A tryptophan lies on a β-strand of the target, a DUF3558 domain-containing protein from a Betaproteobacteria bacterium, with small serine and threonine side chains nearby and loops on either side. A 64-residue minibinder is modelled against this surface. All structures and outcomes here are computed predictions, and none has been measured in an assay.

Target: MRKITTMAAAALAAWMSAGAAAQDAFDACEIFTQADAQKVLGANVDPEPVNPKVKRPKVIPTCTWWSSKDGKPVSASANFRFAKTEADAQRAFEEEKLKFQTKPMLLGGSSAFWSAKQGAMQLLKGRTWLVVAVGGAKPNERDAEASRKLTEILARKL

Starting design: MLKVIAYFIGDEIVAVILITPDGKIKKAPWEYDEDDDNYVNIEYEGKTYRILKKDLESGDEVEI

Backbone model:
């Protein structure tokens, strides 16, 4: 609580360290499946997801599926952060939302926003902070509508 | 010859895609360097390529 004045990203990481340990046990690809990815990338999603190997306690649980479109790689990625409490999650989410010029919205009753700078949709449900990006490698190559659609799909599973 | 494209969400890499010298697109095992998070280690055919994370942040193809 006394660390509100630290850099938001660094403070979030520090306060989520115990949540990061729980995140180490969490397999993002059990939630975000190939079938989910096919709904936003099409049928030709590679059957092997990209799961960063967990070598450190603070690695954010992430699942990425990839495909190709017009000869270029495209991906659908989701990462999942868990806070110790809902109040911590809400505070972190609101701080992130204020950093950028964003358009807040509700997706299935959950607070969300699109960040064009990141090329990602962010959503808060309970203690879970979900971030989703669909499209190309650069933020301006991301597909906001596909990202929104995938975010809704994954949020229903939380 | 060997090129990579890194996908980011914010400051976090979420995927690394390799483009092989013969033009094939493959995903790559990767992880942050154990001693220095400013570097990423990318594995291909038994060889480890240590790349500065900042050089990958544009999303452009990067020769390695």
């Amino acid at each position: 609580m006394r660390k509100i004045t630290t850099m938001a990203a660094a403070a979030l990481a520090a306060w989520m360290s115990a949540g990061a340990a729980a995140q180490d046990a969490f397999d993002a690809c059990e939630i975000f499946t190939q079938a989910d990815a096919q709904k936003v990338l099409g049928a030709n999603v590679d059957p092997e997801p990209v799961n960063p190997k967990v070598k450190r306690p603070k690695v954010i649980p992430t699942c990425t599926w990839w495909s190709s479109k017009d000869g270029k790689p495209v991906s659908a990625s989701a990462n999942f952060r868990f806070a110790k409490t809902e109040a911590d999650a809400q505070r972190a989410f609101e701080e992130e939302k204020l950093k950028f010029q964003t358009k807040p919205m509700l997706l299935g009753g959950s607070s969300a926003f699109w960040s064009a700078k990141q090329g990602a949709m962010q959503l808060l449900k309970g203690r879970t902070w979900l971030v989703v990006a669909v499209g190309g490698a650069k933020p301006n190559e991301r597909d906001a509508e596909a990202s929104r659609k995938l975010t809704e799909i994954l949020a229903r599973k939380l | 010859m060997l090129k990579v494209i890194a996908y980011f969400i914010g400051d976090e890499i979420v995927a690394v895609i390799l483009i092989t010298p013969d033009g094939k697109i493959k995903k790559a095992p990767w992880e942050y360097d154990e001693d220095d998070d400013n570097y990423v280690n990318i594995e291909y055919e038994g060889k480890t390529y240590r790349i500065l994370k900042k050089d990958l942040e544009s999303g452009d193809e990067v020769e390695i």

The tryptophan is the target's W66, which meets I17, I25 and K27 of the starting binder. The binder's first two strands also reach across the target's sheet, from P73 to V131 and A133. Every mutation below is in the binder, and each step is built on, and compared with, the best design so far.

## Step 1: I9F/I17L/D37W

I9, on the binder's first strand, rests against the target's V131 and A133. I17, on the second, touches the target's W66 and P73, while loop residue D37 only grazes its R56.

Together the mutations are predicted to be severely damaging. The model finds no reliable placement for the binder, so there are no new contacts to interpret. A phenylalanine may be too large for position 9, but any of the three changes could be responsible.

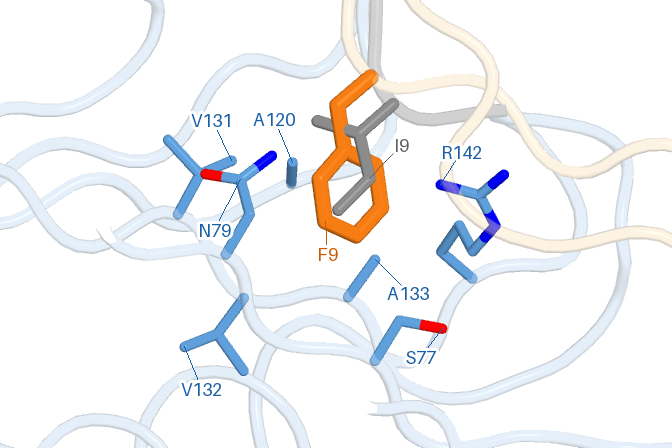
Close-up of I9F near the target's V131 and A133, with the old side chain in gray, the new one in orange and target residues in blue. Dashes in these pictures mark polar contacts in a single prediction; the description keeps to bonds found in a majority of the models.

## Step 2: V14F/I17V/E31Q

V14 lies against the target's T62 and S77 and makes a backbone hydrogen bond to T64. I17 covers the target's W66 and P73, and E31 brushes its K53 and K55.

The modelled interface deteriorates. F14 keeps the backbone bond but trades T62 for A133 and R142, V17 loses P73, and Q31 stays peripheral. The binder's I25 also leaves W66, suggesting that the bulky ring at 14 may shift the fit, though its effect is not isolated.

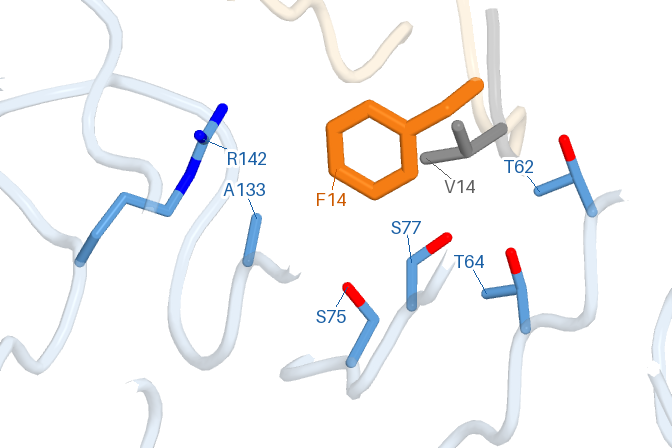
V14F with the target's T62, T64, S77, A133 and R142.

## Step 3: I25V

I25, on the binder's third strand, sits against the rings of the target's W66 and P73. Valine has the same branched shape but is one carbon shorter.

This design is predicted to bind worse. V25 has no lasting contact with the target, and new contacts from the binder's Y7 and A15 to W66 do not compensate. Isoleucine's extra reach probably matters in this setting.

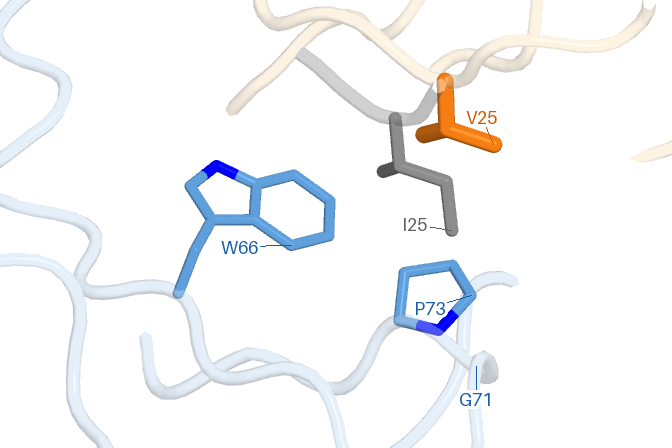
I25V beside the target's W66 and P73.

## Step 4: K27Y/D33N/E34D

K27 lies along the target's V50 and W66 and engages E48 through both a salt bridge and a hydrogen bond to its backbone. In a binder loop, D33 and E34 make backbone hydrogen bonds to the target's R56.

Predicted binding is reduced. Y27 touches D46, V50 and W66 but loses the bonds to E48, and neither loop residue holds R56 any longer. Lysine plausibly suits this acidic edge better than tyrosine, although the loop changes may share the blame.

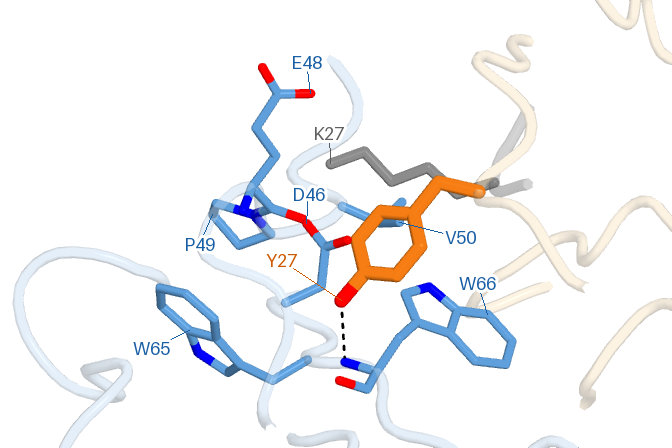
K27Y among the target's D46, E48, V50 and W66.

## Step 5: Y7F

Y7, on the first strand, lies against the target's S75, G136 and A137 and hydrogen-bonds to the backbone of P73. Phenylalanine keeps the ring without the hydroxyl.

The mutation is predicted to be advantageous, and this becomes the best design so far. F7 retains the contacts with S75, G136 and A137 and now nestles against P73 and V74. A buried hydroxyl must shed its water, and the hydrogen bond may not have repaid that cost in this largely nonpolar spot.

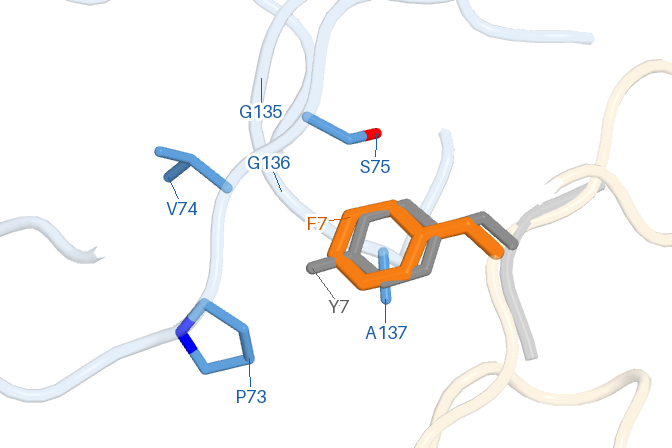
Y7F with the target's P73, V74, S75, G136 and A137.

## Step 6: V14S/I17G

Both mutations shrink second-strand residues. V14 touches the target's T62 and S77 and bonds to T64 through its backbone, while I17 contacts W66 and P73.

The modelled interface improves, and both are carried forward. S14 keeps the backbone bond and adds a hydrogen bond to S77, a natural partner for a small hydroxyl. G17 hardly reaches W66, but the binder's F7 now does, even as K27 loses its salt bridge to E48. Less bulk may let the strands settle closer, though the two contributions cannot be separated.

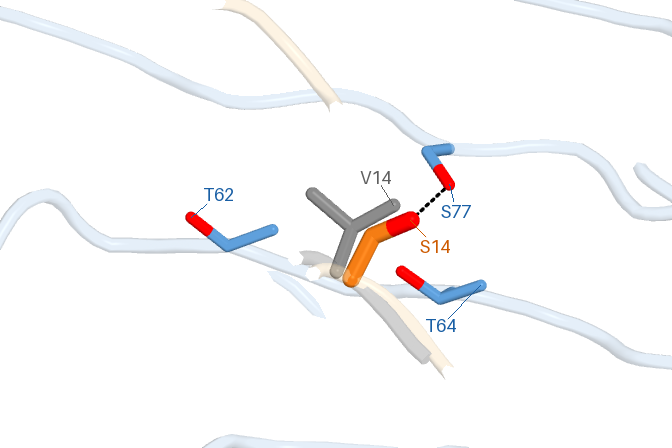
V14S with the target's T62, T64 and S77.

## Step 7: A15W/I25M/D37W

A15 now touches the target's W66, I25 lies against W66 and P73, and D37 forms a salt bridge with its R56.

The variant underperforms badly in silico. W15 spreads across V50, T64, W66, P73 and S75, M25 keeps isoleucine's partners, and W37 meets R56 and P57. However, the binder's S14 loses its backbone bond to T64, and F7 leaves W66. The tryptophan at 15 may wedge the strands apart, so that added contacts come at the expense of better ones.

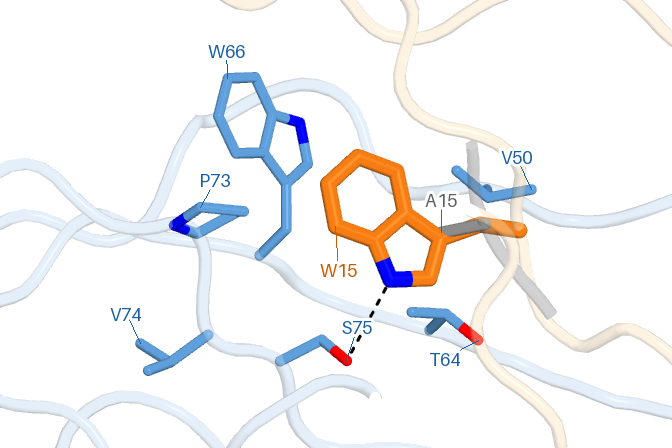
A15W among the target's V50, T64, W66, P73 and S75.

## Step 8: A15S

A15, whose methyl group touches the target's W66, gains a hydroxyl.

Predicted binding is essentially unchanged, and alanine stays. S15 hydrogen-bonds to W66 and also contacts V50 and T64. Serine appears small enough to fit, but its new bond may only offset the cost of burying a polar group.

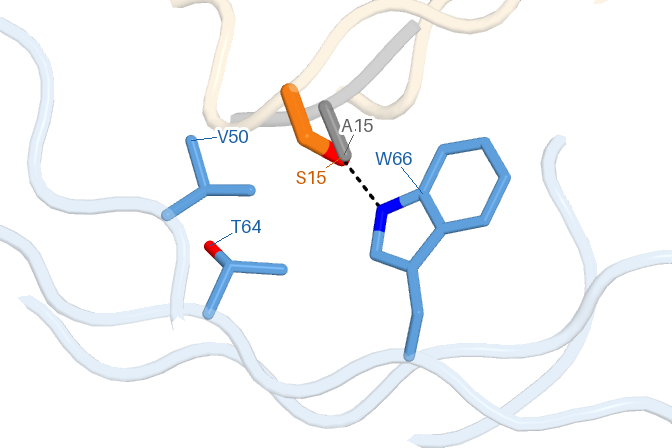
A15S with the target's V50, T64 and W66.

## Step 9: I5F/F7N/K27F

I5 touches the target's A137, and F7 fills the space between W66, P73 to S75, G136 and A137. K27 now forms a salt bridge with the target's D46, bonds to the backbone of E48 and lies along V50 and W66.

This combination is predicted to bind far worse. F5 meets P73 instead of A137. N7 hydrogen-bonds to S75 and touches A137 but gives up the ring's other contacts, while F27 keeps only the nonpolar ones. Losing the ring at 7 and the charge at 27 could each be costly.

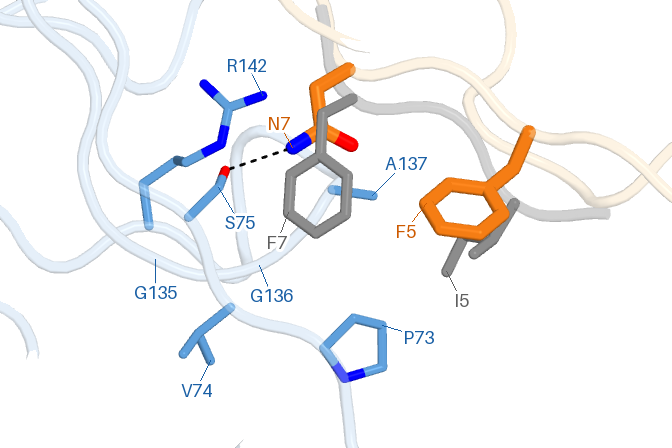
F7N and I5F near the target's P73, S75, G136 and A137.

## Step 10: E31Y

E31, on the binder's fourth strand, makes only glancing contact with the target's K53.

Tyrosine is predicted to be tolerated, without a clear gain, and is not kept. Y31 rests against K53, but contact with a flexible lysine at the rim probably adds little.

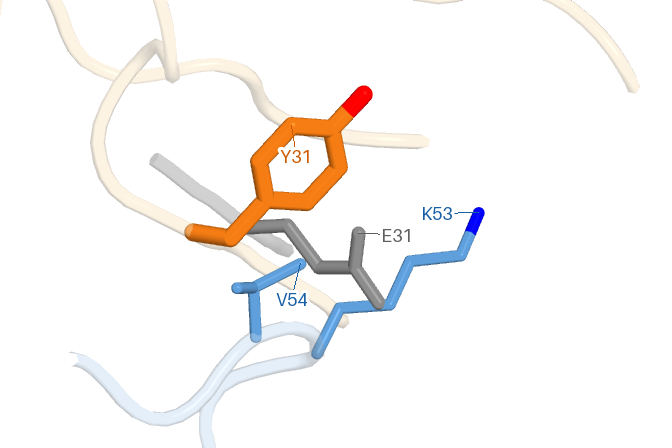
E31Y beside the target's K53 and V54.

## Step 11: E31K

The same glutamate, still at the fringe of the target's K53, has its charge reversed.

Predicted binding again stays about level, so E31 remains. K31 finds no stable partner on the target. Tolerance of both a ring and an opposite charge suggests that this position contributes little here.

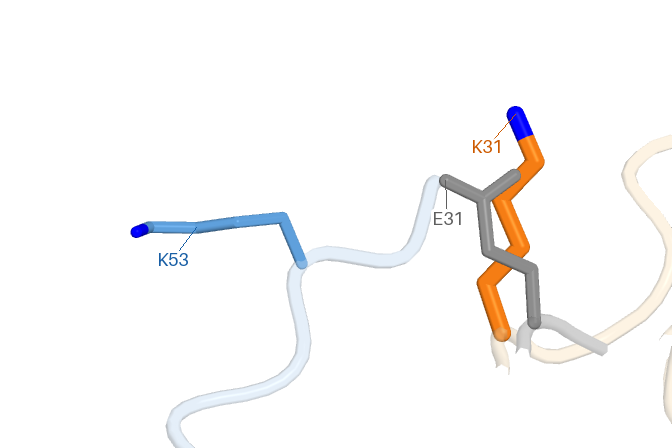
E31K near the target's K53.

## Step 12: F7H/I25T/W30F

F7 occupies its niche between the target's W66 and A137. I25 touches the target's W66 and P73, and W30 lies against its V50 and P52.

The set is predicted to be tolerated, and the best design so far stands. H7 keeps W66, V74, G136 and A137 and hydrogen-bonds to S75, while T25 retains P73 and F30 retains V50. Histidine may partly stand in for the phenyl ring. The contacts do not explain why shortening residue 25 passes here when valine was costly in step 3.

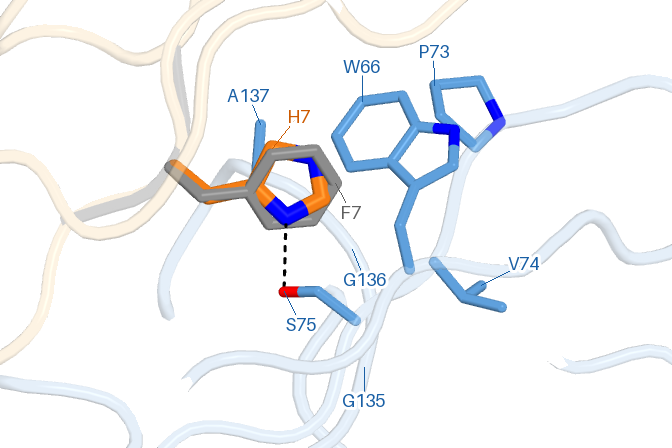
F7H with the target's W66, V74, S75, G136 and A137.

## Step 13: I9T/A15S/D37T

I9 now lies over the target's S77, A78, N79, V131 and V132. A15 touches its W66, and D37 pairs with its R56.

The new design outperforms in silico, and all three mutations are carried forward. T9 contacts V131 to A133, hydrogen-bonds to S77 and makes a backbone hydrogen bond to N79. S15 bonds to W66, and T37 gives up the salt bridge.

Since A15S alone was neutral, T9 is the likeliest source of the gain, though it is not tested alone. Threonine's methyl group and hydroxyl suit a patch that is part nonpolar and part polar.

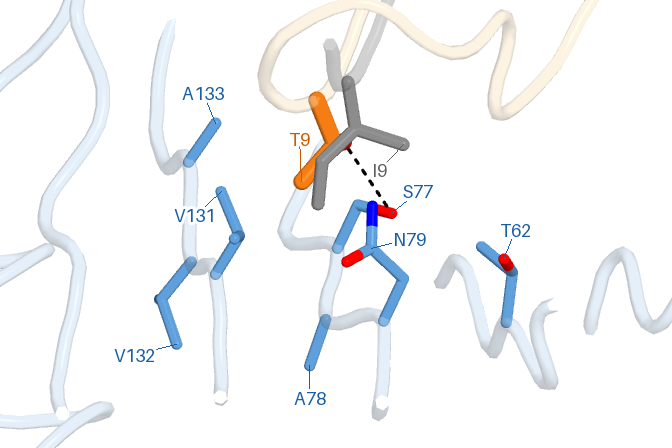
I9T with the target's S77, N79, V131, V132 and A133.

## Step 14: F7N/W30F/N41E

F7 still spans the target's W66, P73 to S75, G136 and A137. W30 now only skims the target's V50 and P52, and N41 has no regular partner.

Predicted binding is reduced. N7 hydrogen-bonds to S75 and R142 but otherwise keeps only A137. F30 meets V50 and P52, and E41 stays out of contact. As in step 9, the missing ring is a likely cause, with polar bonds failing to replace its broad coverage.

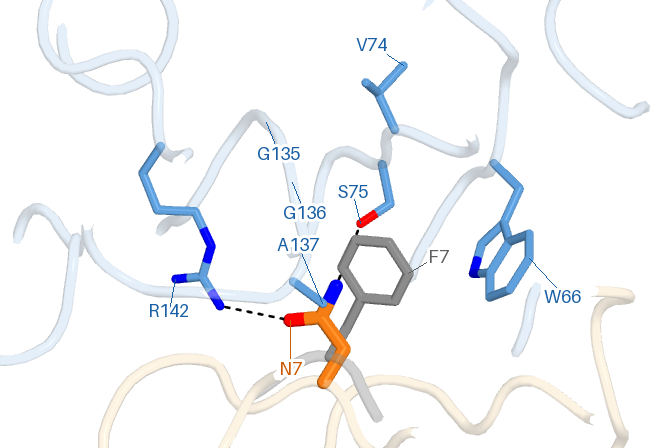
F7N with the target's W66, S75, A137 and R142.

## Step 15: F7H

F7, with the same contacts from the target's W66 to A137, is changed to histidine on its own.

The modelled interface deteriorates sharply. H7 bonds to S75 and touches G136 and A137, but loses W66, P73 and V74. In step 12, with different accompanying residues, histidine kept W66 and V74, which may explain its tolerance there. Phenylalanine seems to fill this niche more dependably.

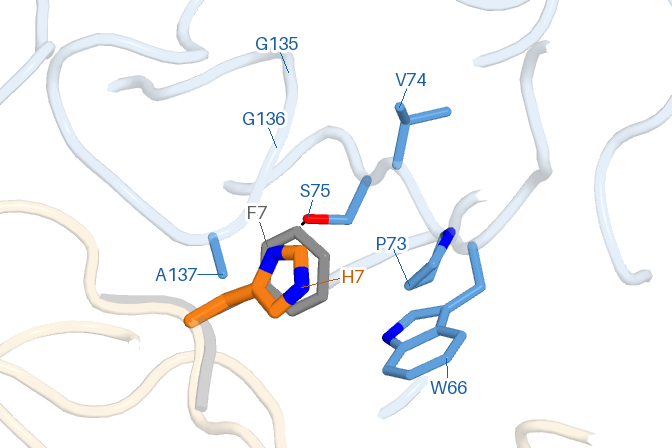
F7H with the target's W66, P73, V74, S75, G136 and A137.

## Step 16: F8L/T9N/E31Q

F8 makes a backbone hydrogen bond to the target's R142. T9 bonds to the target's S77 and N79 and touches V131 to A133, while E31 now forms a salt bridge with its K55.

The variant is predicted to bind worse. L8 keeps the backbone bond, and N9 retains threonine's neighbours while bonding to the backbones of S77 and V131. Q31 loses the salt bridge, and the binder's F7 leaves V74. Asparagine may suit a strand less well than β-branched threonine, but the contacts single out no cause.

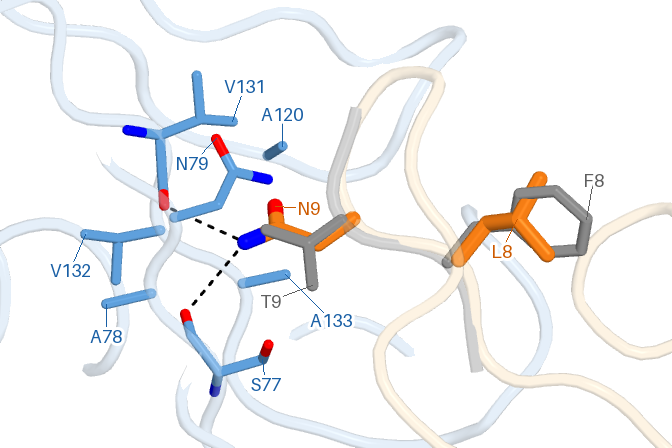
T9N and F8L near the target's S77, N79, V131 and A133.

## The final design and what the target wants

The best design overall comes from step 13 and carries Y7F/I9T/V14S/A15S/I17G/D37T. It is predicted to bind far better than the starting design, with a confidently modelled interface.

Final design: MLKVIAFFTGDEISSVGLITPDGKIKKAPWEYDEDDTNYVNIEYEGKTYRILKKDLESGDEVEI

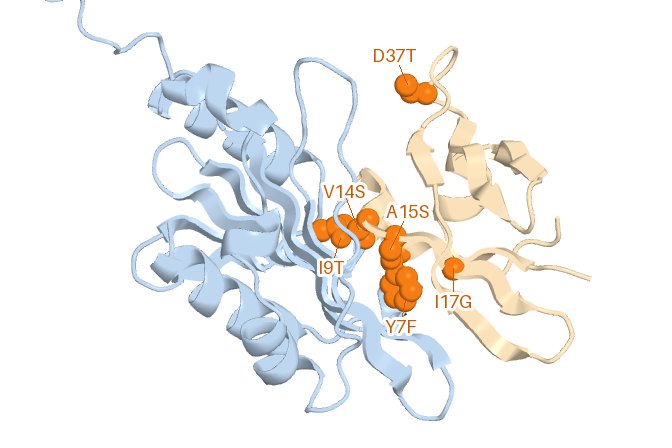
The whole final complex, with the target in pale blue, the binder in pale orange and the side chains that differ from the start as orange spheres.

The predictions favor a nonpolar aromatic ring at binder position 7, between the target's W66, P73 to S75, G136 and A137. Phenylalanine does better than tyrosine, histidine is unreliable, and asparagine appears only in poorer designs.

Along the target's sheet they favor small side chains, with hydroxyls where partners are available: threonine at 9 near S77 and N79, serine at 14 beside T64, serine or alanine at 15 against W66, and glycine at 17. The gains at 9, 14 and 17 come from combined mutations. Backbone hydrogen bonds from binder residues 8, 9 and 14 to the target's R142, N79 and T64 are worth preserving.

At the edge, the models favor isoleucine over valine at 25, against the target's W66 and P73, and lysine at 27, facing its acidic D46 and E48. Position 31 looks permissive, and the salt bridge from 37 appears dispensable. The main things to avoid are large rings at 9, 14 or 15 and an aromatic replacement for K27, since every design containing one is predicted to bind worse, even when the new side chain touches more of the target.